The target is a RelE/ParE family toxin from a type II toxin-antitoxin system of Parabacteroides.

Target sequence: MAYQVKWMPNAQSQRKEILYYGLQAFGLNAARKMRESIIHMADLLERNPYMGMQEPLLSHYTYTYRSFVFHANYKLVYRVDEATYTIIVVAIWDTRREPKSLANDIDL

The binder is an antibody Fv, starting as: VH: QVQLQESGPGLVKPSETLSLTCSISGVSIDIFRWSWIRQSPGKGLEWIGYIYYSGNANYNPSLKSRLTISVDTSKNQFSLKITSVTAADTAVYYCASRYFFPFGAFAYWGQGTPVTVSS VL: EIVLTQSPATLSVSPGGRASLSCRASQSISDYLSWYQQKPGQAPRLVIYGASNRVTDISPRFSGSRSGTDFNLTISRMQSGDFAVYFCQQSYSLPLTFGQGTKLEIK

Predicted structure:
Amino acid sequence: MAYQVKWMPNAQSQRKEILYYGLQAFGLNAARKMRESIIHMADLLERNPYMGMQEPLLSHYTYTYRSFVFHANYKLVYRVDEATYTIIVVAIWDTRREPKSLANDIDL
Amino acid sequence: QVQLQESGPGLVKPSETLSLTCSISGVSIDIFRWSWIRQSPGKGLEWIGYIYYSGNANYNPSLKSRLTISVDTSKNQFSLKITSVTAADTAVYYCASRYFFPFGAFAYWGQGTPVTVSS
Amino acid sequence: EIVLTQSPATLSVSPGGRASLSCRASQSISDYLSWYQQKPGQAPRLVIYGASNRVTDISPRFSGSRSGTDFNLTISRMQSGDFAVYFCQQSYSLPLTFGQGTKLEIK
């Protein structure tokens, strides 16, 4: 079965904010490239649901969360729902922030 | 261009509930984290909390037991309630948007609304 | 909670002069510090983010820097519009915290 990516509300806001900042700071072409990079990573994830490492900062929660770095300063945080063949993206995270703050900004 | 506007009563009696609304224009409420910040006389700025449009909120622990921040997506608004207010809650209240990325700064602010807690 | 200590509390500078404002964090916060300008009766205005990045349209007379946990805001060739209160703010961890402010006034 093919997996499909679903963006949880907090992750949607984070994606939109990153694109808004890219547009304001670097212009339309930069924002488009950033959007296409995010789409490309989501496509890779659909083909490789377990490509991310288990996320140690979220290891004490009910779901198994995974992450992978897709940009120098960003990682995508997600979980896999095998019952529905859905990859649930819960955050785009700035890897330079305090690591323990991750749980505050995701839909658990 | 993003604009934020606070509204609500400027005078609240002790032990009652402070209730404020922030109206957002220029962007949809689903883009940023939306924050409340206050500035009290003789004190600096104090972060109250922020909320995503989904209703997921984070509160300053010093105020958490008395706080509610909520979102009304149909009106493009978010709100603040602080229960059991005292004179210590007298302040100018700001709504602001916080960039998540890259460094989490407060880029857009409302004009501020003064609230006095007095009999 | 991360405490930000600003110094001096008040700084008097002649027009055309140079101001240097300090903010010290109680622990490492990387570059997650911003500076705000606030004039009487107005909301704070973001000037510097990420320790040293000027907001679009902020004069290059404003410069931010970091050395470890010590952060500085420097304003050269002071103009009348620069006399205000300046706050630093950390965004490294919750709760988000502000410094107590430095009042920059005309000498």
């Amino acid at each position: 079965m093919a997996y499909q990516v679903k963006w949880m509300p907090n992750a949607q806001s984070q994606r939109k904010e990153i694109l808004y900042y890219g547009l304001q700071a670097f212009g339309l072409n930069a924002a488009r490239k950033m959007r296409e990079s995010i789409i490309h990573m989501a496509d890779l994830l659909e083909r490789n649901p377990y490509m991310g490492m288990q996320e140690p900062l979220l290891s004490h929660y009910t779901y198994t969360y995974r992450s992978f770095v897709f940009h120098a300063n960003y990682k995508l945080v997600y979980r896999v729902d095998e019952a529905t063949y859905t990859i649930i993206v819960v955050a785009i995270w700035d890897t330079r922030r305090e690591p323990k703050s991750l749980a505050n900004d995701i839909d658990l | 261009q993003v604009q934020l506007q606070e509204s609500g009563p400027g005078l609240v009696k002790p032990s009652e509930t402070l209730s404020l609304t922030c109206s957002i224009s220029g962007v949809s409420i689903d883009i940023f984290r939306w924050s409340w910040i206050r500035q009290s006389p003789g004190k600096g700025l104090e972060w109250i909390g922020y909320i995503y449009y989904s209703g997921n909120a984070n509160y300053n622990p010093s105020l958490k037991s008395r706080l509610t921040i909520s979102v009304d997506t149909s009106k493009n608004q978010f709100s603040l309630k602080i229960t059991s207010v005292t004179a210590a809650d007298t302040a100018v209240y700001y709504c602001a948007s916080r960039y998540f990325f890259p460094f989490g700064a407060f880029a857009y602010w409302g004009q501020g609304t003064p609230v006095t807690v007095s009999s | 909670e991360i405490v930000l200590t600003q110094s001096p509390a008040t700084l008097s500078v002649s027009p055309g002069g140079r101001a240097s404002l300090s903010c010290r964090a109680s622990q490492s916060i990387s570059d997650y510090l911003s500076w705000y300008q606030q004039k009487p009766g107005q909301a704070p205005r973001l000037v510097i983010y990420g320790a040293s990045n000027r907001v679009t349209d902020i004069s290059p007379r404003f410069s931010g820097s970091r050395s470890g946990t010590d952060f500085n805001l420097t304003i050269s060739r002071m103009q009348s519009g620069d006399f205000a209160v300046y706050f630093c703010q950390q965004s490294y961890s919750l709760p988000l915290t502000f410094g107590q402010g430095t009042k920059l006034e005309i000498k």

The site spans a helical stretch from Pro9 to Tyr21, strand residues including Tyr74 and Ile92, and a charged segment from Arg96 to Asp105. Antibody residues carry H: or L: for the heavy or light chain and are numbered sequentially along each; unprefixed residues are the target's. Every structure and binding effect here comes from calculation, with nothing measured. Each candidate is built on and compared with the incumbent, the best design so far.

What does H:Y52V do in CDR-H2?

Prediction: Computed binding goes down. H:Tyr52 lies against Asn10, Ser13 and Asp105 and hydrogen-bonds to Gln14 and Asp105. Valine, short and without a hydroxyl, reaches only Asn10, which likely explains the loss.

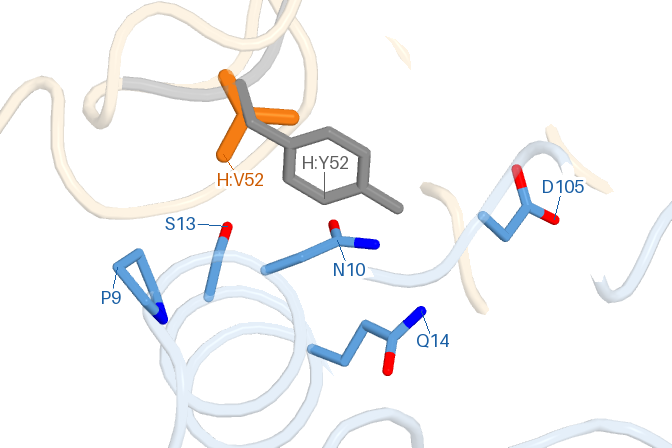
H:Y52V near Asn10, Gln14 and Asp105, with the old side chain gray, the new one orange and target residues blue. Only one of the repeated predictions is pictured each time, with dashes for its possible hydrogen bonds; some don't hold up in repeat predictions, and the text doesn't count them.

How does H:N58R, further along CDR-H2, fare?

Prediction: The calculation disfavors it. Arginine keeps asparagine's hydrogen bond to the Asn104 backbone, but H:Tyr50 loses its bond to Asp105 and H:Tyr52 stops packing there. The longer side chain may unsettle its neighbors.

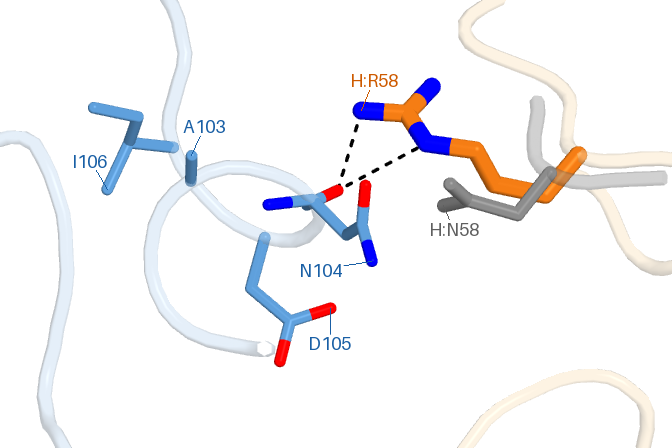
H:N58R beside Asn104 and Asp105.

What follows from L:Y32W in CDR-L1?

Prediction: Computed binding stays about level. Tryptophan still rests against Arg96 and Arg97, while trading tyrosine's hydrogen bond to Asp94 for packing. That bond appears replaceable.

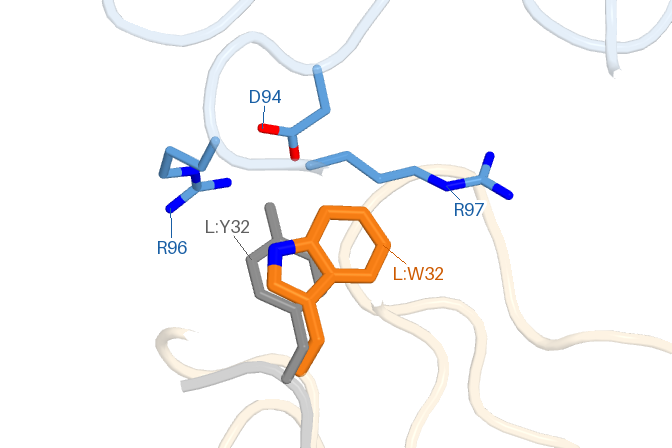
L:Y32W with Asp94, Arg96 and Arg97.

What about H:Y53H + H:P102V, in CDR-H2 and CDR-H3?

Prediction: Predicted affinity falls. Histidine stays on Pro9 but lacks tyrosine's hydrogen bond to Gln12. Valine gives up proline's contact with Tyr21, and L:Tyr49 stops packing on that ring too. Either mutation could be responsible.

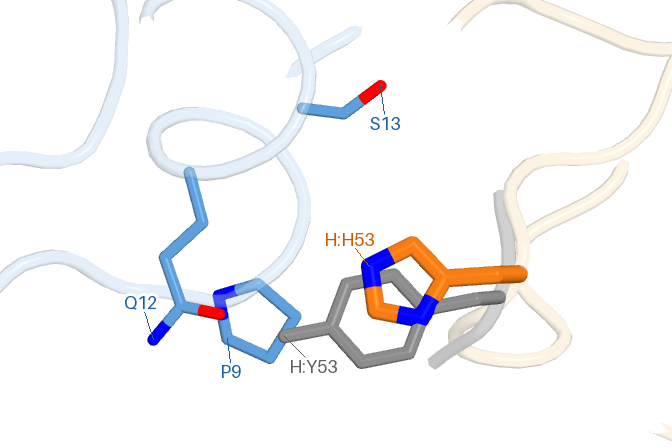
H:Y53H near Pro9 and Gln12.

How does the target take H:N58D + H:F101Y, in the same loops?

Prediction: Predicted binding is weaker. Aspartate loses the Asn104 contacts and puts a negative charge near Asp105, whose hydrogen bonds to H:Tyr50 and H:Tyr52 disappear. H:Tyr101 keeps the packing on Ile18 and Tyr74 and bonds to the Ile92 backbone, but loses the backbone bond to Glu17. Repulsion is a plausible cause, though not isolated.

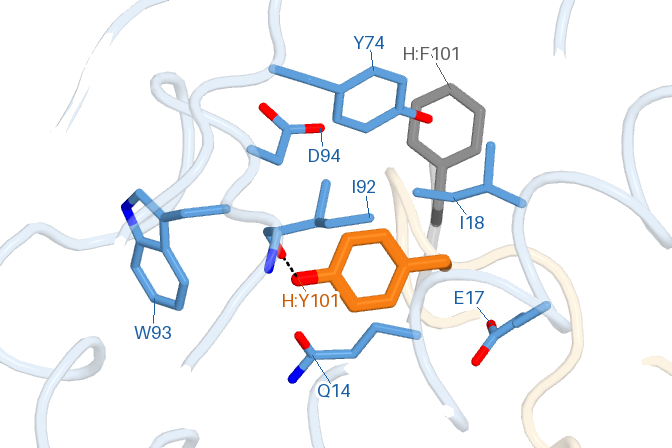
H:F101Y among Glu17, Ile18, Tyr74 and Ile92.

What happens with L:Y32F in CDR-L1?

Prediction: Predicted affinity rises, and this becomes the incumbent. Phenylalanine drops the hydrogen bond to Asp94 and packs against Asp94, Arg96 and Arg97. Tryptophan makes the same contacts without a gain, so a compact, nonpolar ring may simply fit better.

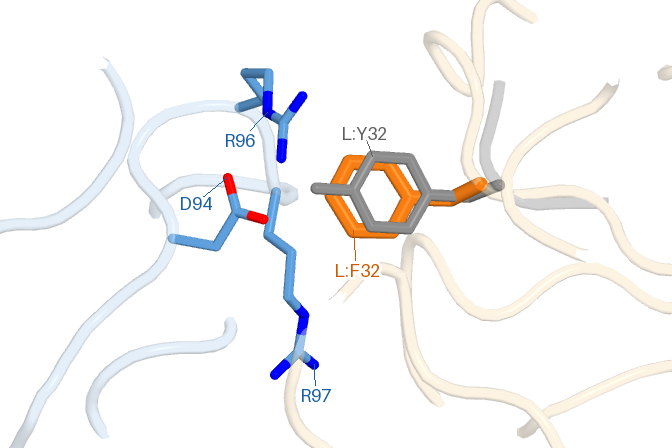
L:Y32F against Asp94, Arg96 and Arg97.

What comes of H:F32N + H:Y108K + L:Y49S, in CDR-H1, CDR-H3 and the light framework?

Prediction: Computed binding drops. H:Phe32 covers Glu17 and Tyr20, whereas asparagine only grazes the helix. Lysine and serine abandon the hydrogen bonds and packing that H:Tyr108 makes with Tyr20 and L:Tyr49 with Tyr21. CDR-H3 also loses contacts with Glu17. Removing these rings together probably leaves the helix too bare.

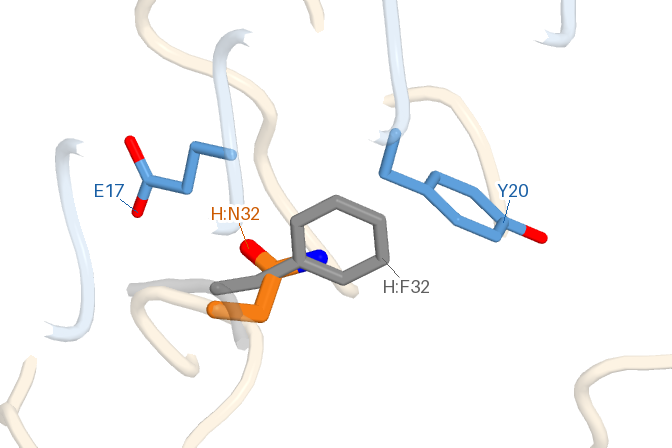
H:F32N near Glu17 and Tyr20.

Where does H:G104E + L:S30N, in CDR-H3 and CDR-L1, lead?

Prediction: The calculation favors the pair, which is carried forward. Glycine has no lasting target contact, while glutamate lies along Arg97 and forms a salt bridge. L:Asn30 hydrogen-bonds to the backbone of Arg96, which serine only brushes. Either could contribute, despite some lost contacts with Glu98.

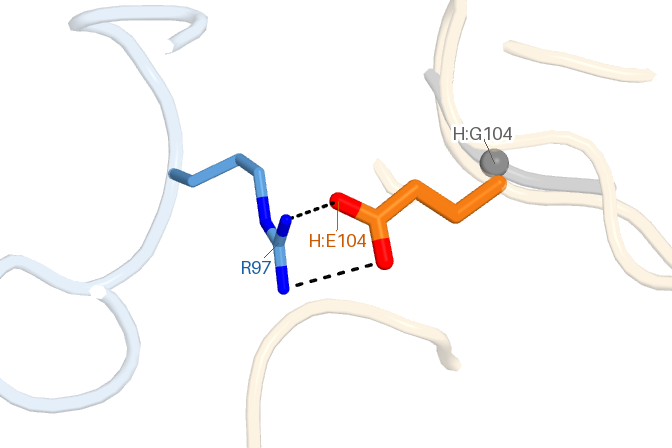
H:G104E beside Arg97.

What is the effect of H:F101P + L:Y49L, in CDR-H3 and the light framework?

Prediction: Predicted affinity falls sharply. H:Phe101 sits among Gln14, Ile18, Tyr74 and Ile92 and makes a backbone hydrogen bond to Glu17. Proline, which has no backbone NH to donate, loses all this and touches Tyr21 instead. Leucine keeps little of L:Tyr49's hold on Tyr21. Vacating the pocket by Ile18 is the likelier cause.

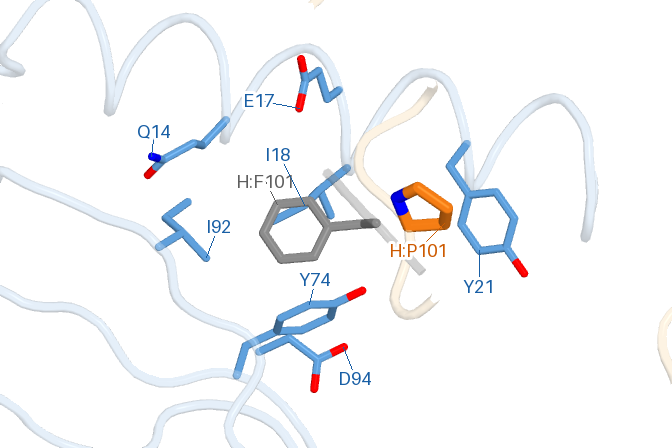
H:F101P with Glu17, Ile18, Tyr21 and Tyr74.

How does H:Y108I + L:Y49N, in those same regions, compare?

Prediction: Predicted binding is essentially unchanged, and the incumbent stays. The hydrogen bonds to Tyr20 and Tyr21 vanish, and neither new residue holds the target. Meanwhile H:Phe100 gains Ile18 and Tyr74, and H:Phe101 gains Tyr21, perhaps compensating. These antibody tyrosines look dispensable, hinting that H:Phe32 and H:Phe101 matter more in the earlier losses.

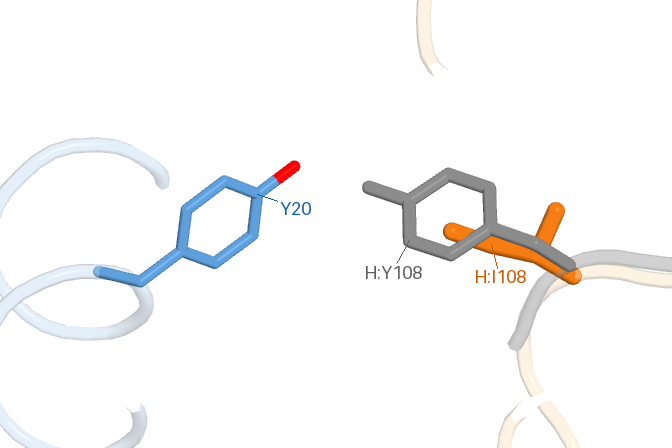
H:Y108I near Tyr20.

What does H:N56S + H:F100K bring to CDR-H2 and CDR-H3?

Prediction: Computed binding hardly moves, so neither is kept. Serine preserves the hydrogen bond to Asn10. Lysine retains phenylalanine's packing on Gln14 and Trp93 and its backbone bond to Glu17, but loses Ile92. Its salt bridge to Asp105 may be offset by repulsion from nearby Arg97.

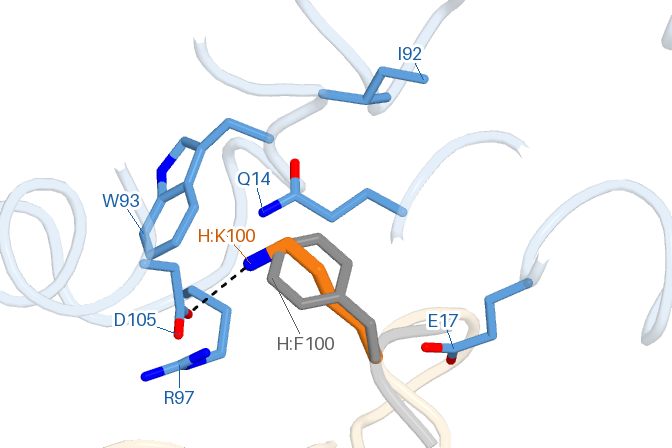
H:F100K among Gln14, Trp93, Arg97 and Asp105.

What results from H:Y50D + H:Y99H, also in CDR-H2 and CDR-H3?

Prediction: Predicted binding is stronger, giving a new incumbent. Aspartate loses H:Tyr50's hydrogen bond to Asp105, and histidine meets Phe26 where tyrosine lay on Glu17 and Tyr20. The whole antibody shifts, bringing H:Val27, H:Ile31 and H:Phe32 onto Tyr21. The gain may reflect this repositioning, since the local contacts do not explain it.

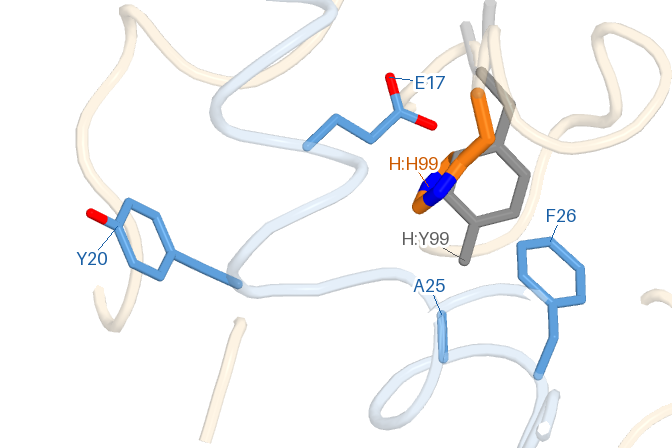
H:Y99H with Glu17, Tyr20 and Phe26.

How is H:Y53R + L:S91D, in CDR-H2 and CDR-L3, received?

Prediction: It is strongly disfavored by the calculation. Arginine only skims Pro9, where tyrosine packs. Aspartate, like the serine before it, scarcely reaches Arg97 and forms no salt bridge, while H:Arg33 now sits near that like charge. Lost packing and unpaired charges may both hurt.

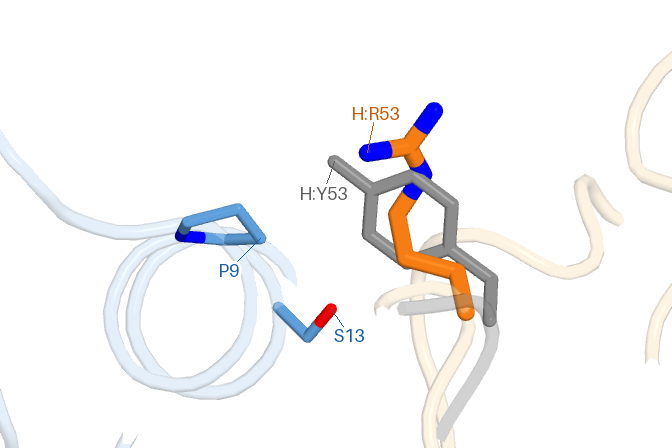
H:Y53R near Pro9 and Ser13.

What happens under H:D50Y + H:F101W + H:A105K, across CDR-H2 and CDR-H3?

Prediction: Computed binding goes up, and all three are carried forward. The restored H:Tyr50 bonds to Asp105 again. Tryptophan keeps Ile18, Tyr74 and the backbone bond to Glu17, exchanging Ala31 and Met34 for Tyr21, Phe70 and His71. Lysine makes no lasting contact where alanine brushed Phe26, and CDR-H1 returns to Lys16 and Tyr20. The broad indole plausibly suits this aromatic pocket, though its share cannot be separated.

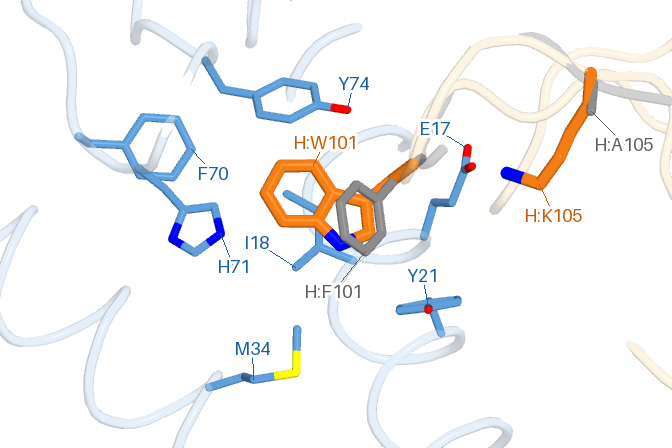
H:F101W + H:A105K, with Ile18, Tyr21, Phe70, His71 and Tyr74.

What does H:N58H + L:Y92N do in CDR-H2 and CDR-L3?

Prediction: Predicted affinity declines. Histidine keeps the bond to the Asn104 backbone, but H:Tyr52 loses its bond to Asp105. L:Asn92 bonds to the Glu98 backbone yet lacks tyrosine's packing on Arg97 and Glu98. Either loss could account for the result.

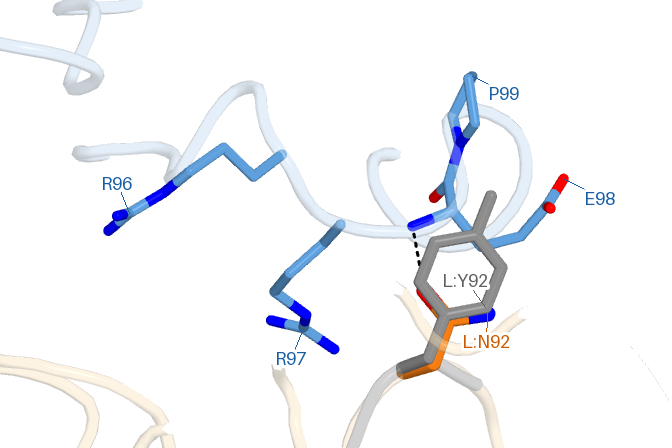
L:Y92N beside Arg97 and Glu98.

And H:R33H + H:F100N + H:W101I, in CDR-H1 and CDR-H3?

Prediction: Predicted binding is much weaker. Histidine bonds to Asn10 but surrenders arginine's salt bridge to Asp105, which H:Arg98 takes up. H:Asn100 keeps its backbone bond to Glu17 and sheds all of phenylalanine's packing. Isoleucine still touches Ile18 and Tyr74 but misses Tyr21, Phe70 and His71. Backbone bonds apparently cannot make up for so much lost surface.

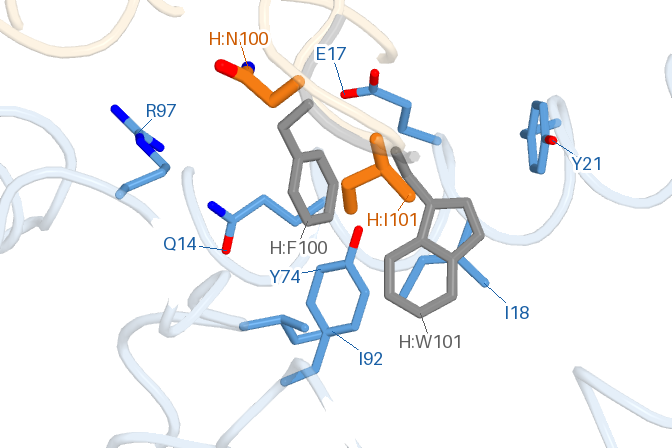
H:W101I + H:F100N among Glu17, Ile18, Tyr21, Tyr74 and Ile92.

The best design carries H:Y99H + H:F101W + H:G104E + H:A105K + L:S30N + L:Y32F, with H:Tyr50 back as it began. Its predicted binding is far stronger than the starting antibody's, and its interface is modelled with confidence.

Final sequences: VH: QVQLQESGPGLVKPSETLSLTCSISGVSIDIFRWSWIRQSPGKGLEWIGYIYYSGNANYNPSLKSRLTISVDTSKNQFSLKITSVTAADTAVYYCASRHFWPFEKFAYWGQGTPVTVSS VL: EIVLTQSPATLSVSPGGRASLSCRASQSINDFLSWYQQKPGQAPRLVIYGASNRVTDISPRFSGSRSGTDFNLTISRMQSGDFAVYFCQQSYSLPLTFGQGTKLEIK

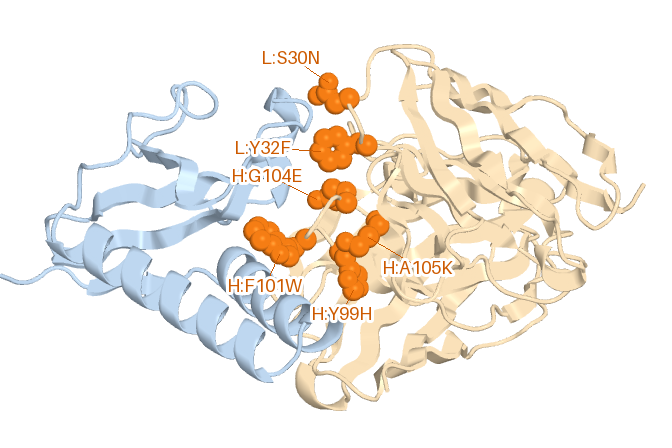
The whole final complex, with the target pale blue, the binder pale orange and side chains that differ from the start as orange spheres.

The predictions favor large side chains at the tip of CDR-H3, with backbone hydrogen bonds to Glu17. H:Trp101 fills the pocket of Ile18, Tyr21, Phe70, His71 and Tyr74, with H:Phe100 alongside, although lysine is tolerated at that neighboring position. Along the helix, they favor keeping the rings of H:Phe32 on Tyr20 and H:Tyr53 on Pro9, while H:Tyr108 and L:Tyr49 can be spared.

At the charged segment, the calculation prefers plain phenylalanine at L:32 against Arg96 and Arg97. It also favors, as a pair, H:Glu104 bridging to Arg97 and L:Asn30 bonding to the Arg96 backbone, and the best design retains L:Tyr92 over Glu98. Around Asp105 it favors H:Tyr52, supported by H:Arg33 and H:Asn58; every replacement tried at H:58 coincides with lost tyrosine contacts to that aspartate.

The predictions argue against shrinking the side chains at H:52, H:100 and H:101, putting proline at H:101, or placing an acid at H:58 beside Asp105. Apart from the H:52 mutation, these warnings rest on combined changes, so they are less certain.